# Substitutions in an antibody Fv modelled against a bacterial copper-ion-binding protein

A largely helical surface rich in polar side chains poses a chemical problem: a binder must replace the hydrogen bonds those groups make with water while finding enough nonpolar surface to pack against. The target here, a bacterial copper-ion-binding protein, presented such a site to an antibody Fv. All structures and effects on binding came from prediction, so they are plausible estimates and not measurements.

Target sequence: MTTITVNGMSCQHCVASVQQALEEIPGISHVTVDLDKKLVSYDGDVEIEVVAKALSNIGFEAVVE

Starting Fv: VH: EVQLVESGGGLVQPGGSLRLSCAASGFTLSSYFIHWVRQAPGKGLEWVAYIYAKLGLTSYADSVKGRFTISADTSKNTAYLQMNSLRAEDTAVYYCARDLSPLIPALVYWGQGTLVTVSS VL: DIQMTQSPSSLSASVGDRVTITCRASQSIGNDLAWYQQKPGKAPKLLIYSASTLASGVPSRFSGSRSGTDFTLTISSLQPEDFATYYCQQLFSNSDTSTFGQGTKVEIK

Co-folded model of the target and the binder:
Amino acid sequence: MTTITVNGMSCQHCVASVQQALEEIPGISHVTVDLDKKLVSYDGDVEIEVVAKALSNIGFEAVVE
Amino acid sequence: EVQLVESGGGLVQPGGSLRLSCAASGFTLSSYFIHWVRQAPGKGLEWVAYIYAKLGLTSYADSVKGRFTISADTSKNTAYLQMNSLRAEDTAVYYCARDLSPLIPALVYWGQGTLVTVSS
Amino acid sequence: DIQMTQSPSSLSASVGDRVTITCRASQSIGNDLAWYQQKPGKAPKLLIYSASTLASGVPSRFSGSRSGTDFTLTISSLQPEDFATYYCQQLFSNSDTSTFGQGTKVEIK
């Protein structure tokens, strides 16, 4: 399970959009979103850059360290 | 074939209650945002509420908040709008509609509507 | 709350005319706007989503565009079946609520 901080999520529709966008990535499963903490968790061995790009395409910013 | 069929409209007195149903077929209701949109006679469209049953998310327009409750029964593939404390200004044709996808919230499928008349 | 100001409220046109209808958002909504057509006694029909993307099965004479917070629906050559009322809708741009414009009735001249 990978957990990342995602900036830009401010509403319930954002949660649904993020979940859908990540579930469409091959190899990703069990996506959960914690809107209050701005956290997204998922299973899958996918490069963080792929996840960050998918989020950026729908207007959200993954915090990459 | 995607279909949405509204039912449950009718005549009700002010202060009364009514429950509308939106029966979905051709898709899994819980995988999409389901909306209620209403149109008073001779007037424009007004968005009322949505539900995204997969995640239990709901939202309401300010004009109905506290009086209307949207819900879903996924085993029946049906959404509901419980309308309480009805007022004359709630008189409208009520449509249910489905988005294109959770990523694209444009309302691509619409039912034919059910009329609610609030009158003494 | 995002206000959608649609203009004109009505217009008269002839078959073959180019028709433009505008919506202005009270704040930035990006491309999160849809256009609908509605005929009397019928449910609305989606024409355009994401400001400029044509919905499936919609004739190519319909197009949408954006300049800042101004959105335009264009019918390049009006046909008899295009006499209807048109609505824009703000599509939940960082909001859990949505608003429609007041509508534009397109009538035969």
């Amino acid at each position: 399970m990978t957990t990342i901080t995602v900036n830009g999520m401010s509403c319930q529709h954002c949660v649904a959009s993020v979940q859908q966008a990540l579930e469409e990535i091959p190899g990703i499963s069990h996506v959960t979103v914690d809107l209050d903490k701005k956290l997204v968790s998922y299973d899958g061995d996918v490069e963080i850059e792929v996840v960050a790009k998918a989020l950026s395409n729908i207007g959200f910013e993954a915090v990459v360290e | 074939e995607v279909q949405l069929v509204e039912s449950g409209g009718g005549l009700v007195q002010p202060g009364g209650s009514l429950r509308l149903s939106c029966a979905a077929s051709g898709f899994t209701l819980s995988s999409y945002f389901i909306h209620w949109v209403r149109q008073a006679p001779g007037k424009g469209l007004e968005w009322v509420a949505y539900i995204y049953a997969k995640l239990g998310l709901t939202s309401y327009a300010d004009s109905v908040k506290g009086r209307f409750t949207i819900s879903a029964d996924t085993s029946k593939n049906t959404a509901y709008l419980q309308m309480n404390s009805l007022r004359a200004e709630d008189t409208a044709v009520y449509y249910c509609a489905r988005d294109l996808s959770p990523l694209i919230p444009a309302l691509v499928y619409w039912g034919q509507g059910t009329l609610v008349t609030v009158s003494s | 709350d995002i206000q959608m100001t649609q203009s004109p409220s009505s217009l008269s046109a002839s078959v073959g005319d180019r028709v433009t209808i505008t919506c202005r958002a009270s704040q930035s909504i990006g491309n999160d706007l849809a256009w609908y057509q509605q005929k009397p006694g019928k449910a609305p029909k989606l024409l355009i989503y994401s400001a400029s993307t044509l919905a499936s099965g919609v004739p190519s004479r319909f197009s949408g565009s954006r300049s800042g917070t101004d959105f335009t629906l264009t019918i390049s050559s009006l046909q008899p079946e295009d006499f209807a009322t048109y609505y824009c809708q703000q599509l939940f741009s960082n909001s859990d609520t949505s608003t429609f414009g007041q509508g534009t009735k397109v009538e035969i001249k």

Antibody residues are marked heavy or light and numbered sequentially along each chain, without a standard antibody scheme. Each mutant was made from, and compared with, the best design so far.

## 1. Asparagine in place of heavy Lys54

Predicted binding was essentially unchanged by this CDR-H2 substitution. Lysine had formed a salt bridge with target Glu23, whereas the shorter, neutral asparagine only grazed target Gln19. The salt bridge may have contributed little, or new packing by heavy Leu55 and Pro102 may have offset its loss. Lysine was retained.

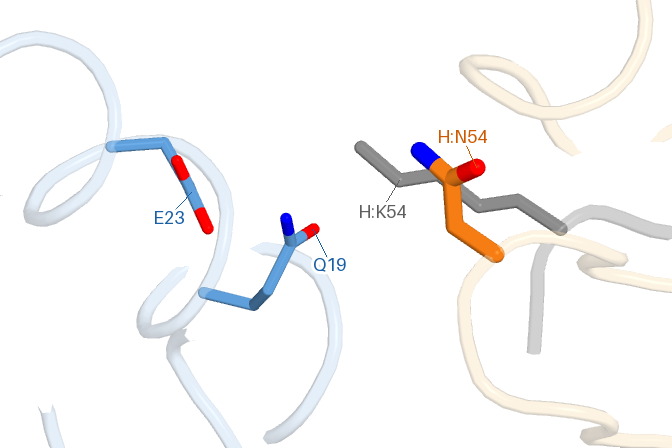
Asparagine (orange) in place of heavy Lys54 (gray), with target Gln19 and Glu23 (blue). Throughout, dashed lines are the polar contacts of just the one model drawn; the text goes by what most predictions agree on, which may be fewer bonds.

## 2. Tyrosine in place of heavy Phe33

This CDR-H1 mutant was strongly disfavored by the calculation and was discarded. Phenylalanine had packed against target His13 and Ala16, but with tyrosine the complex could not be modelled reliably. The added hydroxyl may have been hard to accommodate, although no contacts were available to show this.

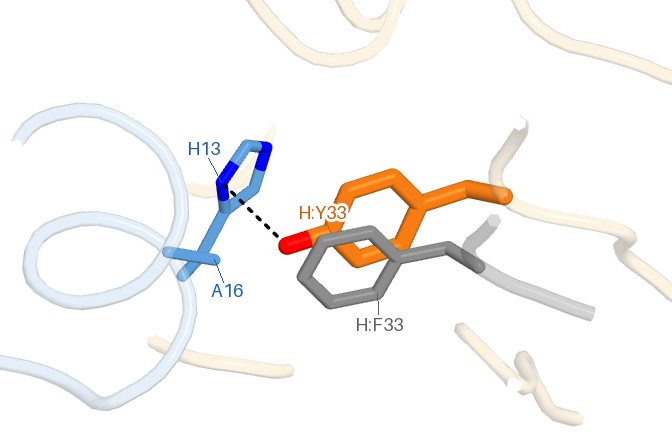
Tyrosine in place of heavy Phe33, with target His13 and Ala16.

## 3. Leucine in place of heavy Tyr52

The calculation was indifferent to this CDR-H2 substitution. The tyrosine had rested against target Ala16, which the smaller leucine scarcely reached. Heavy Pro102 gained packing against target Ala16 and Ser17, perhaps compensating. Tyrosine stayed.

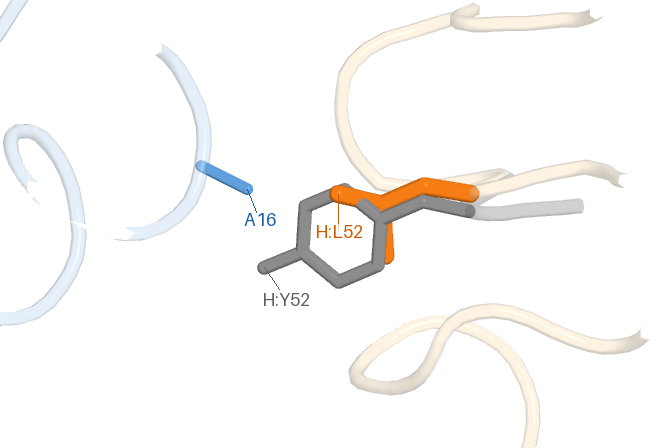
Leucine in place of heavy Tyr52, with target Ala16.

## 4. Tyrosine in place of heavy Thr58 and methionine in place of heavy Pro102

Predicted binding was stronger, and this double mutant became the best design so far. In CDR-H2, heavy position 58 kept its backbone hydrogen bond to target Gln12. In CDR-H3, methionine preserved the proline's backbone hydrogen bond to target Ser17 and its packing against Gln20, and added packing against Ala16 and a backbone hydrogen bond to His13.

Methionine offers a flexible nonpolar chain and the backbone NH that proline lacks, both plausibly useful against a helix. Neither substitution was tested alone, however, so the gain could be assigned only to the pair.

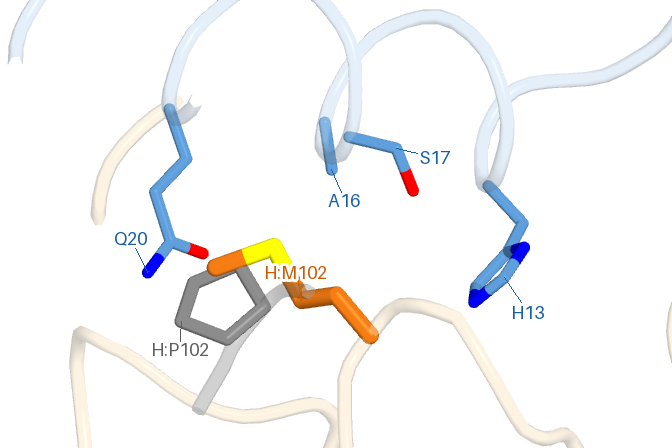
Methionine in place of heavy Pro102, with target His13, Ala16, Ser17 and Gln20.

## 5. Arginine in place of light Asp96

This CDR-L3 mutant underperformed badly in silico and was dropped. Aspartate had packed against target Gln12 and hydrogen-bonded to its backbone, while the arginine mutant gave no dependable binding geometry. A short carboxylate can accept a hydrogen bond from a backbone NH near the start of a helix, a role that a long, positively charged donor probably could not fill.

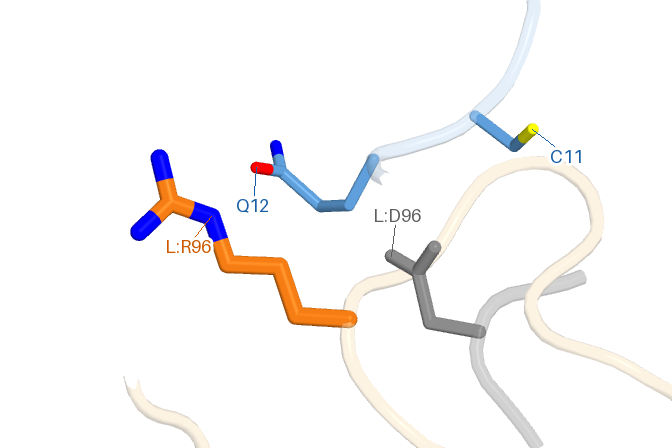
Arginine in place of light Asp96, with target Cys11 and Gln12.

## 6. Tyrosine in place of heavy Leu103

The calculation favored this CDR-H3 substitution, which was carried forward. Leucine had packed only against target Ile58 in the preceding design. Tyrosine kept that contact and also lay against target Ser17 and Gln20, while heavy Lys54 gained a hydrogen bond to Gln20. A broad ring with a polar tip probably suited this partly polar, partly nonpolar patch.

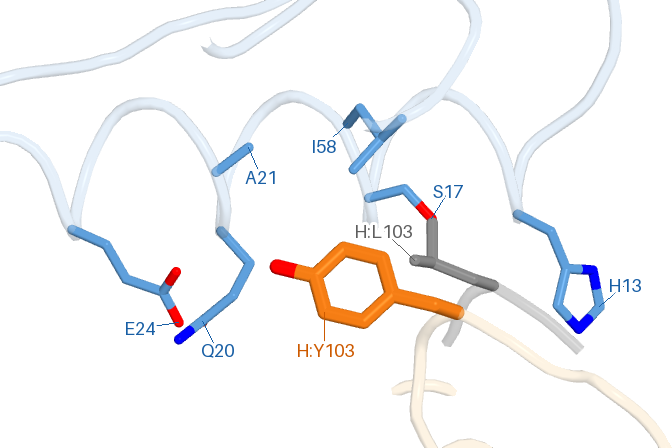
Tyrosine in place of heavy Leu103, with target residues including Ser17, Gln20 and Ile58.

## 7. Serine in place of heavy Leu57 and threonine in place of heavy Tyr58

Predicted binding was much weaker, and neither CDR-H2 substitution was kept. Leucine had packed against target Gln12 and Val15. Serine still touched Gln12 and formed a hydrogen bond to it, but no longer reached Val15. Threonine preserved the backbone hydrogen bond to Gln12. Lost nonpolar packing was a plausible cause, though this mutant could not separate the two substitutions.

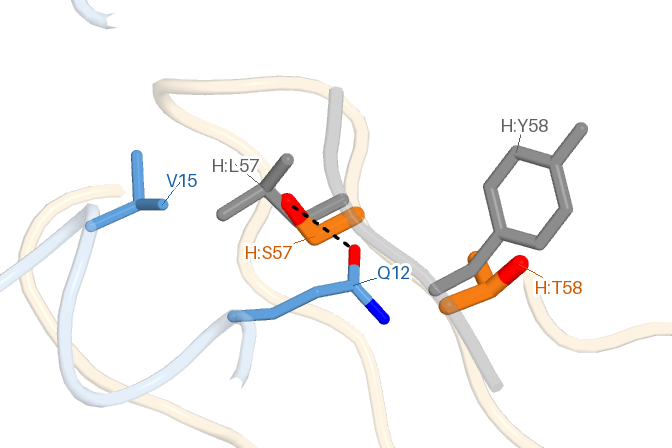
Serine and threonine in place of heavy Leu57 and Tyr58, with target Gln12 and Val15.

## 8. Serine in place of heavy Leu57

On its own, serine was also strongly disfavored by the calculation and was rejected. The leucine's contacts with target Gln12 and Val15 gave way to a complex too uncertain to interpret. Serine was therefore sufficient for a large predicted loss, suggesting that this position needed nonpolar bulk.

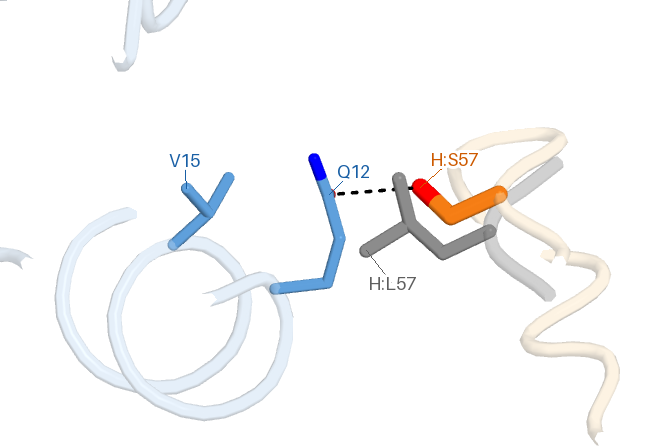
Serine in place of heavy Leu57, with target Gln12 and Val15.

## 9. Tyrosine in place of heavy Phe33

Repeated in the newer design, this substitution again underperformed by a wide margin in silico, so phenylalanine remained. Tyrosine kept the packing against target His13 but lost Ala16. Three CDR-H2 contacts also disappeared: heavy Tyr50 with target His13, heavy Lys54 with Glu23, and heavy Leu55 with Gln19. Despite new hydrogen bonds to His13 from heavy Met102 and light Asp96, the hydroxyl appeared to disturb the surrounding fit.

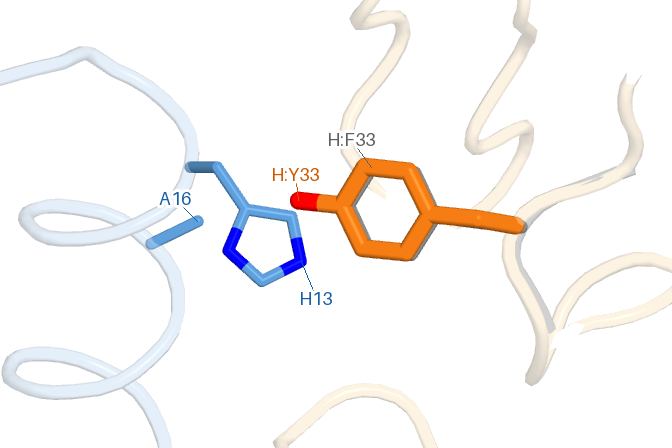
Tyrosine in place of heavy Phe33, with target His13 and Ala16 and the previous binder superposed on the new pose.

## 10. Glutamate in place of heavy Asp99

This CDR-H3 mutant outperformed the best design so far in silico and replaced it. Aspartate had made no consistent contact with the target, whereas glutamate packed against target His13 and hydrogen-bonded to it. Since the charge was the same, the extra methylene probably brought the carboxylate within reach of the imidazole. Heavy Lys54 lost its hydrogen bond to target Gln20.

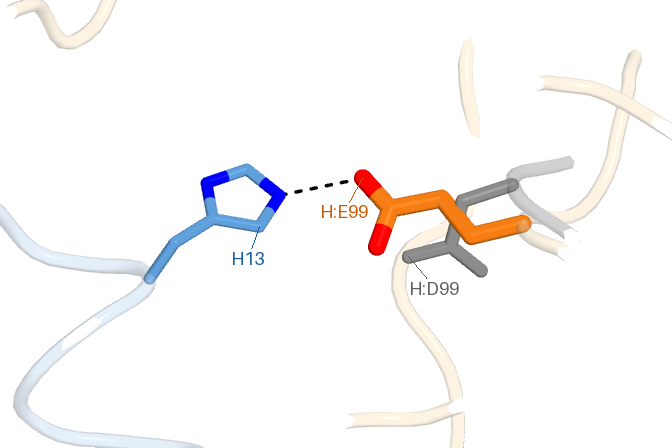
Glutamate in place of heavy Asp99, with target His13.

## 11. Leucine in place of heavy Tyr52

This time predicted binding was far weaker, and tyrosine was retained. As in mutant 3, leucine all but lost the contact with target Ala16, although heavy Leu55 now packed there. The contacts did not explain the different outcomes. The intervening substitutions, including the replacement of heavy Pro102, may have left the interface less able to compensate.

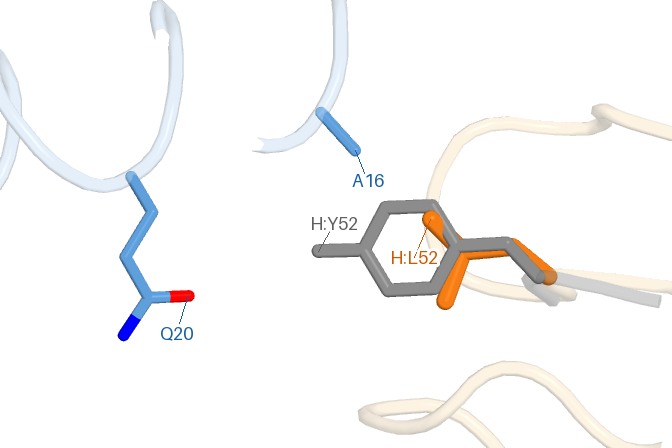
Leucine in place of heavy Tyr52, with target Ala16 and Gln20.

## 12. Threonine in place of heavy Tyr58 and asparagine in place of light Phe92

The calculation disfavored this pair, which was not adopted. Heavy position 58 again kept its backbone hydrogen bond to target Gln12. In CDR-L3, phenylalanine had packed against target His13; asparagine touched both Cys11 and His13 and hydrogen-bonded to the latter. Elsewhere, heavy Tyr103 lost the hydrogen bonds it had by then formed with target Glu24 and the backbone of Ala21. Removing either aromatic ring could have shifted the fit, and their effects were not separated.

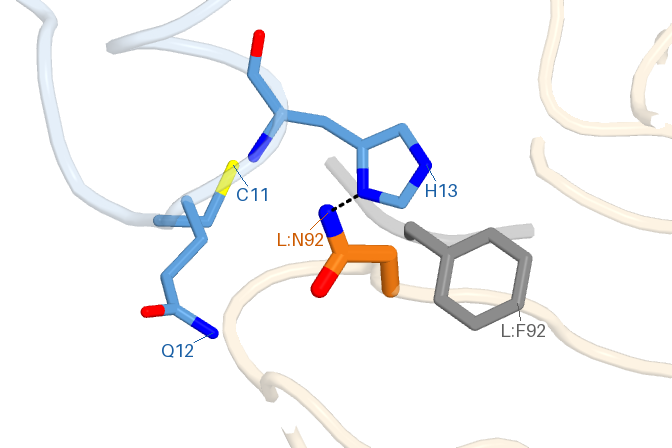
Asparagine in place of light Phe92, with target Cys11, Gln12 and His13.

## 13. Isoleucine in place of heavy Phe33

Much weaker binding was predicted, and the mutant was set aside. Like tyrosine, isoleucine packed against target His13 but not Ala16. Heavy Tyr50 also lost its hydrogen bond to target Gln12, while light Asp96 gained one to the His13 backbone. With both an aliphatic and a hydroxylated replacement disfavored, the site seemed to require the particular shape of a plain phenyl ring.

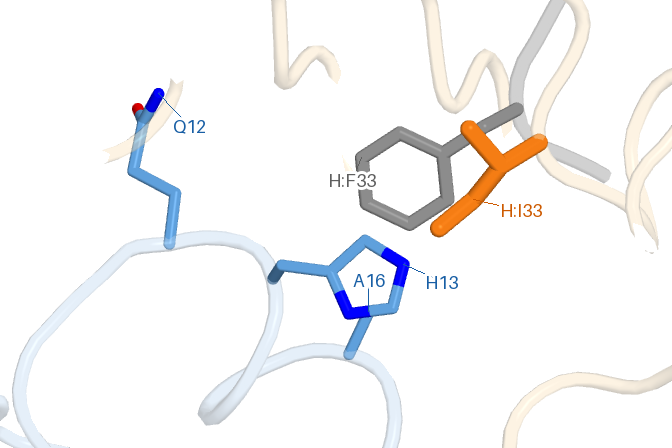
Isoleucine in place of heavy Phe33, with target Gln12, His13 and Ala16.

## 14. Alanine in place of heavy Tyr50 and methionine in place of heavy Tyr58

These CDR-H2 substitutions together underperformed severely in silico and were discarded. Heavy Tyr50 had hydrogen-bonded to target Gln12 and packed against His13, but alanine made no lasting contact. Methionine kept the backbone hydrogen bond to Gln12, against which heavy Phe33 now packed. A gap at heavy position 50 was a likely cause, though methionine may have contributed.

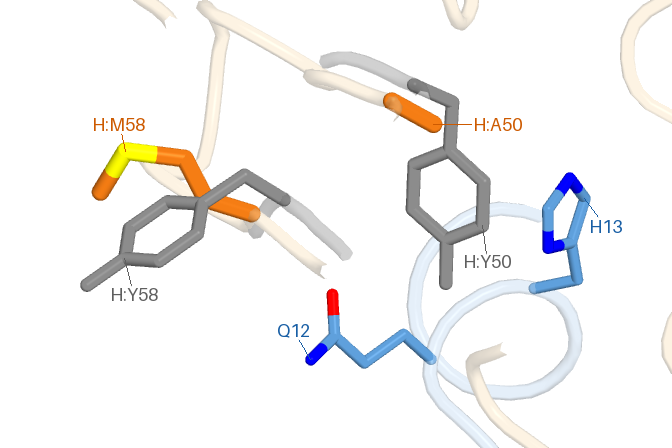
Alanine and methionine in place of heavy Tyr50 and Tyr58, with target Gln12 and His13.

## 15. Leucine in place of heavy Tyr50

Predicted binding was again far weaker, so tyrosine stayed. Leucine only brushed target Gln12 and His13, giving up both the hydrogen bond and the close packing. Nonpolar character alone was apparently insufficient.

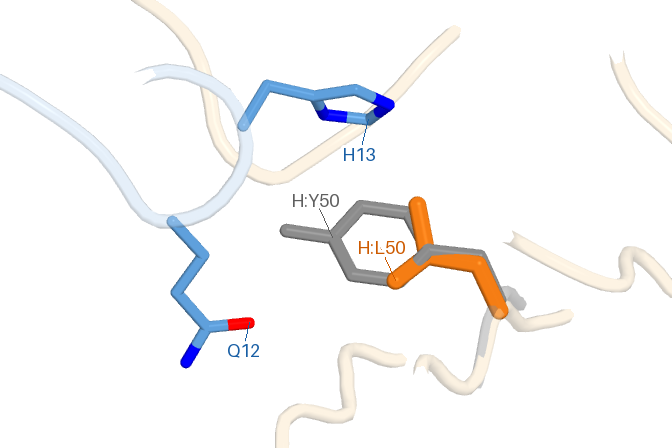
Leucine in place of heavy Tyr50, with target Gln12 and His13.

## 16. Threonine in place of heavy Glu99

The calculation strongly disfavored threonine, and glutamate was kept. The hydrogen bond and packing with target His13 both vanished, leaving no persistent contact. Like the original aspartate, threonine was probably too short, and it also lacked the negative charge.

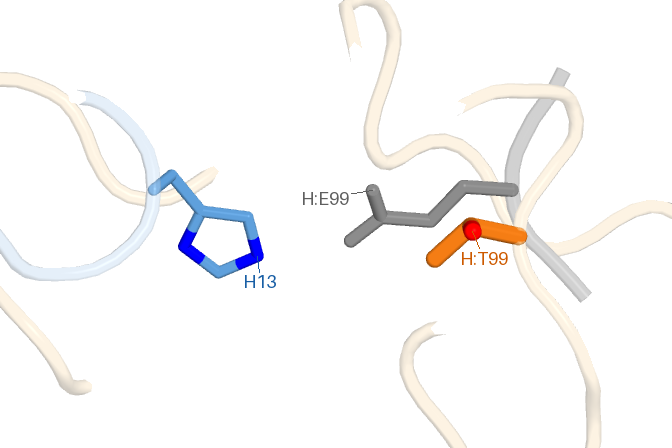
Threonine in place of heavy Glu99, with target His13.

## 17. Phenylalanine in place of heavy Tyr50

This mutant performed about as well in silico as the best design so far, which remained in place. Phenylalanine lost the hydrogen bond to target Gln12 but packed against both Gln12 and His13, and light Asp96 gained a hydrogen bond to Gln12. Set beside alanine and leucine, this suggested that the ring mattered more than its hydroxyl.

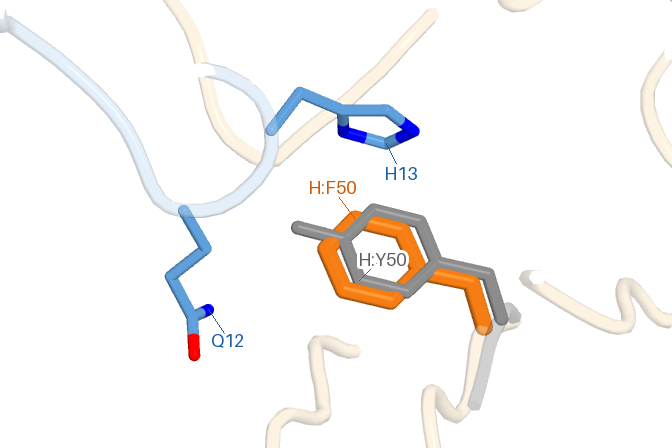
Phenylalanine in place of heavy Tyr50, with target Gln12 and His13.

## The final design and what the predictions favored

Mutant 10 was the best overall, with far stronger predicted binding than the starting Fv and an interface modelled with moderate confidence. It carried heavy Tyr58, Glu99, Met102 and Tyr103, with the light chain unchanged.

Final Fv: VH: EVQLVESGGGLVQPGGSLRLSCAASGFTLSSYFIHWVRQAPGKGLEWVAYIYAKLGLYSYADSVKGRFTISADTSKNTAYLQMNSLRAEDTAVYYCARELSMYIPALVYWGQGTLVTVSS VL: DIQMTQSPSSLSASVGDRVTITCRASQSIGNDLAWYQQKPGKAPKLLIYSASTLASGVPSRFSGSRSGTDFTLTISSLQPEDFATYYCQQLFSNSDTSTFGQGTKVEIK

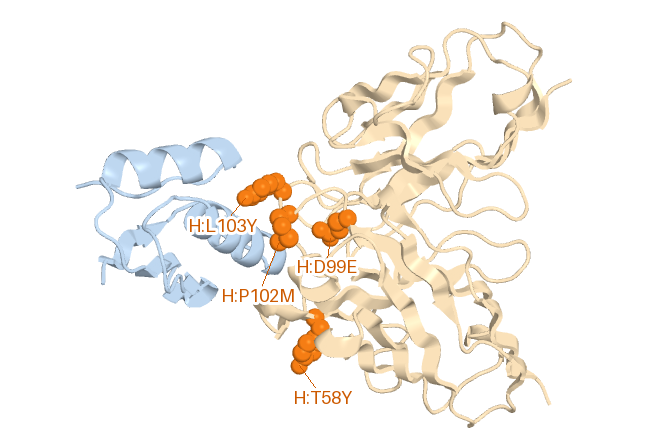
The final complex, with the target in pale blue, the binder in pale orange and the side chains that differ from the start as orange spheres.

The modelled interface centred on target Gln12, His13 and Ala16. Around them, the predictions favored phenylalanine at heavy 33, an aromatic ring at heavy 50, tyrosine at heavy 52, nonpolar bulk at heavy 57 and a glutamate long enough to reach His13 from heavy 99. Aspartate at light 96 was preferred to arginine against the Gln12 backbone. Farther along the helix, they favored tyrosine at heavy 103, spanning target Ser17 to Glu24 and touching Ile58. Heavy Met102 and Tyr58 were favored as a pair.

The calculations argued against enlarging heavy Phe33, replacing the rings at heavy 33, 50 or (in the later design) 52 with aliphatic groups, shortening heavy 57 or 99, and reversing the charge at light 96. The heavy Lys54 salt bridge and the heavy Tyr50 hydroxyl seemed dispensable where tested. Overall, the predictions favored close packing around target His13 and Ala16, with polar groups added where they could reach a partner without sacrificing that packing.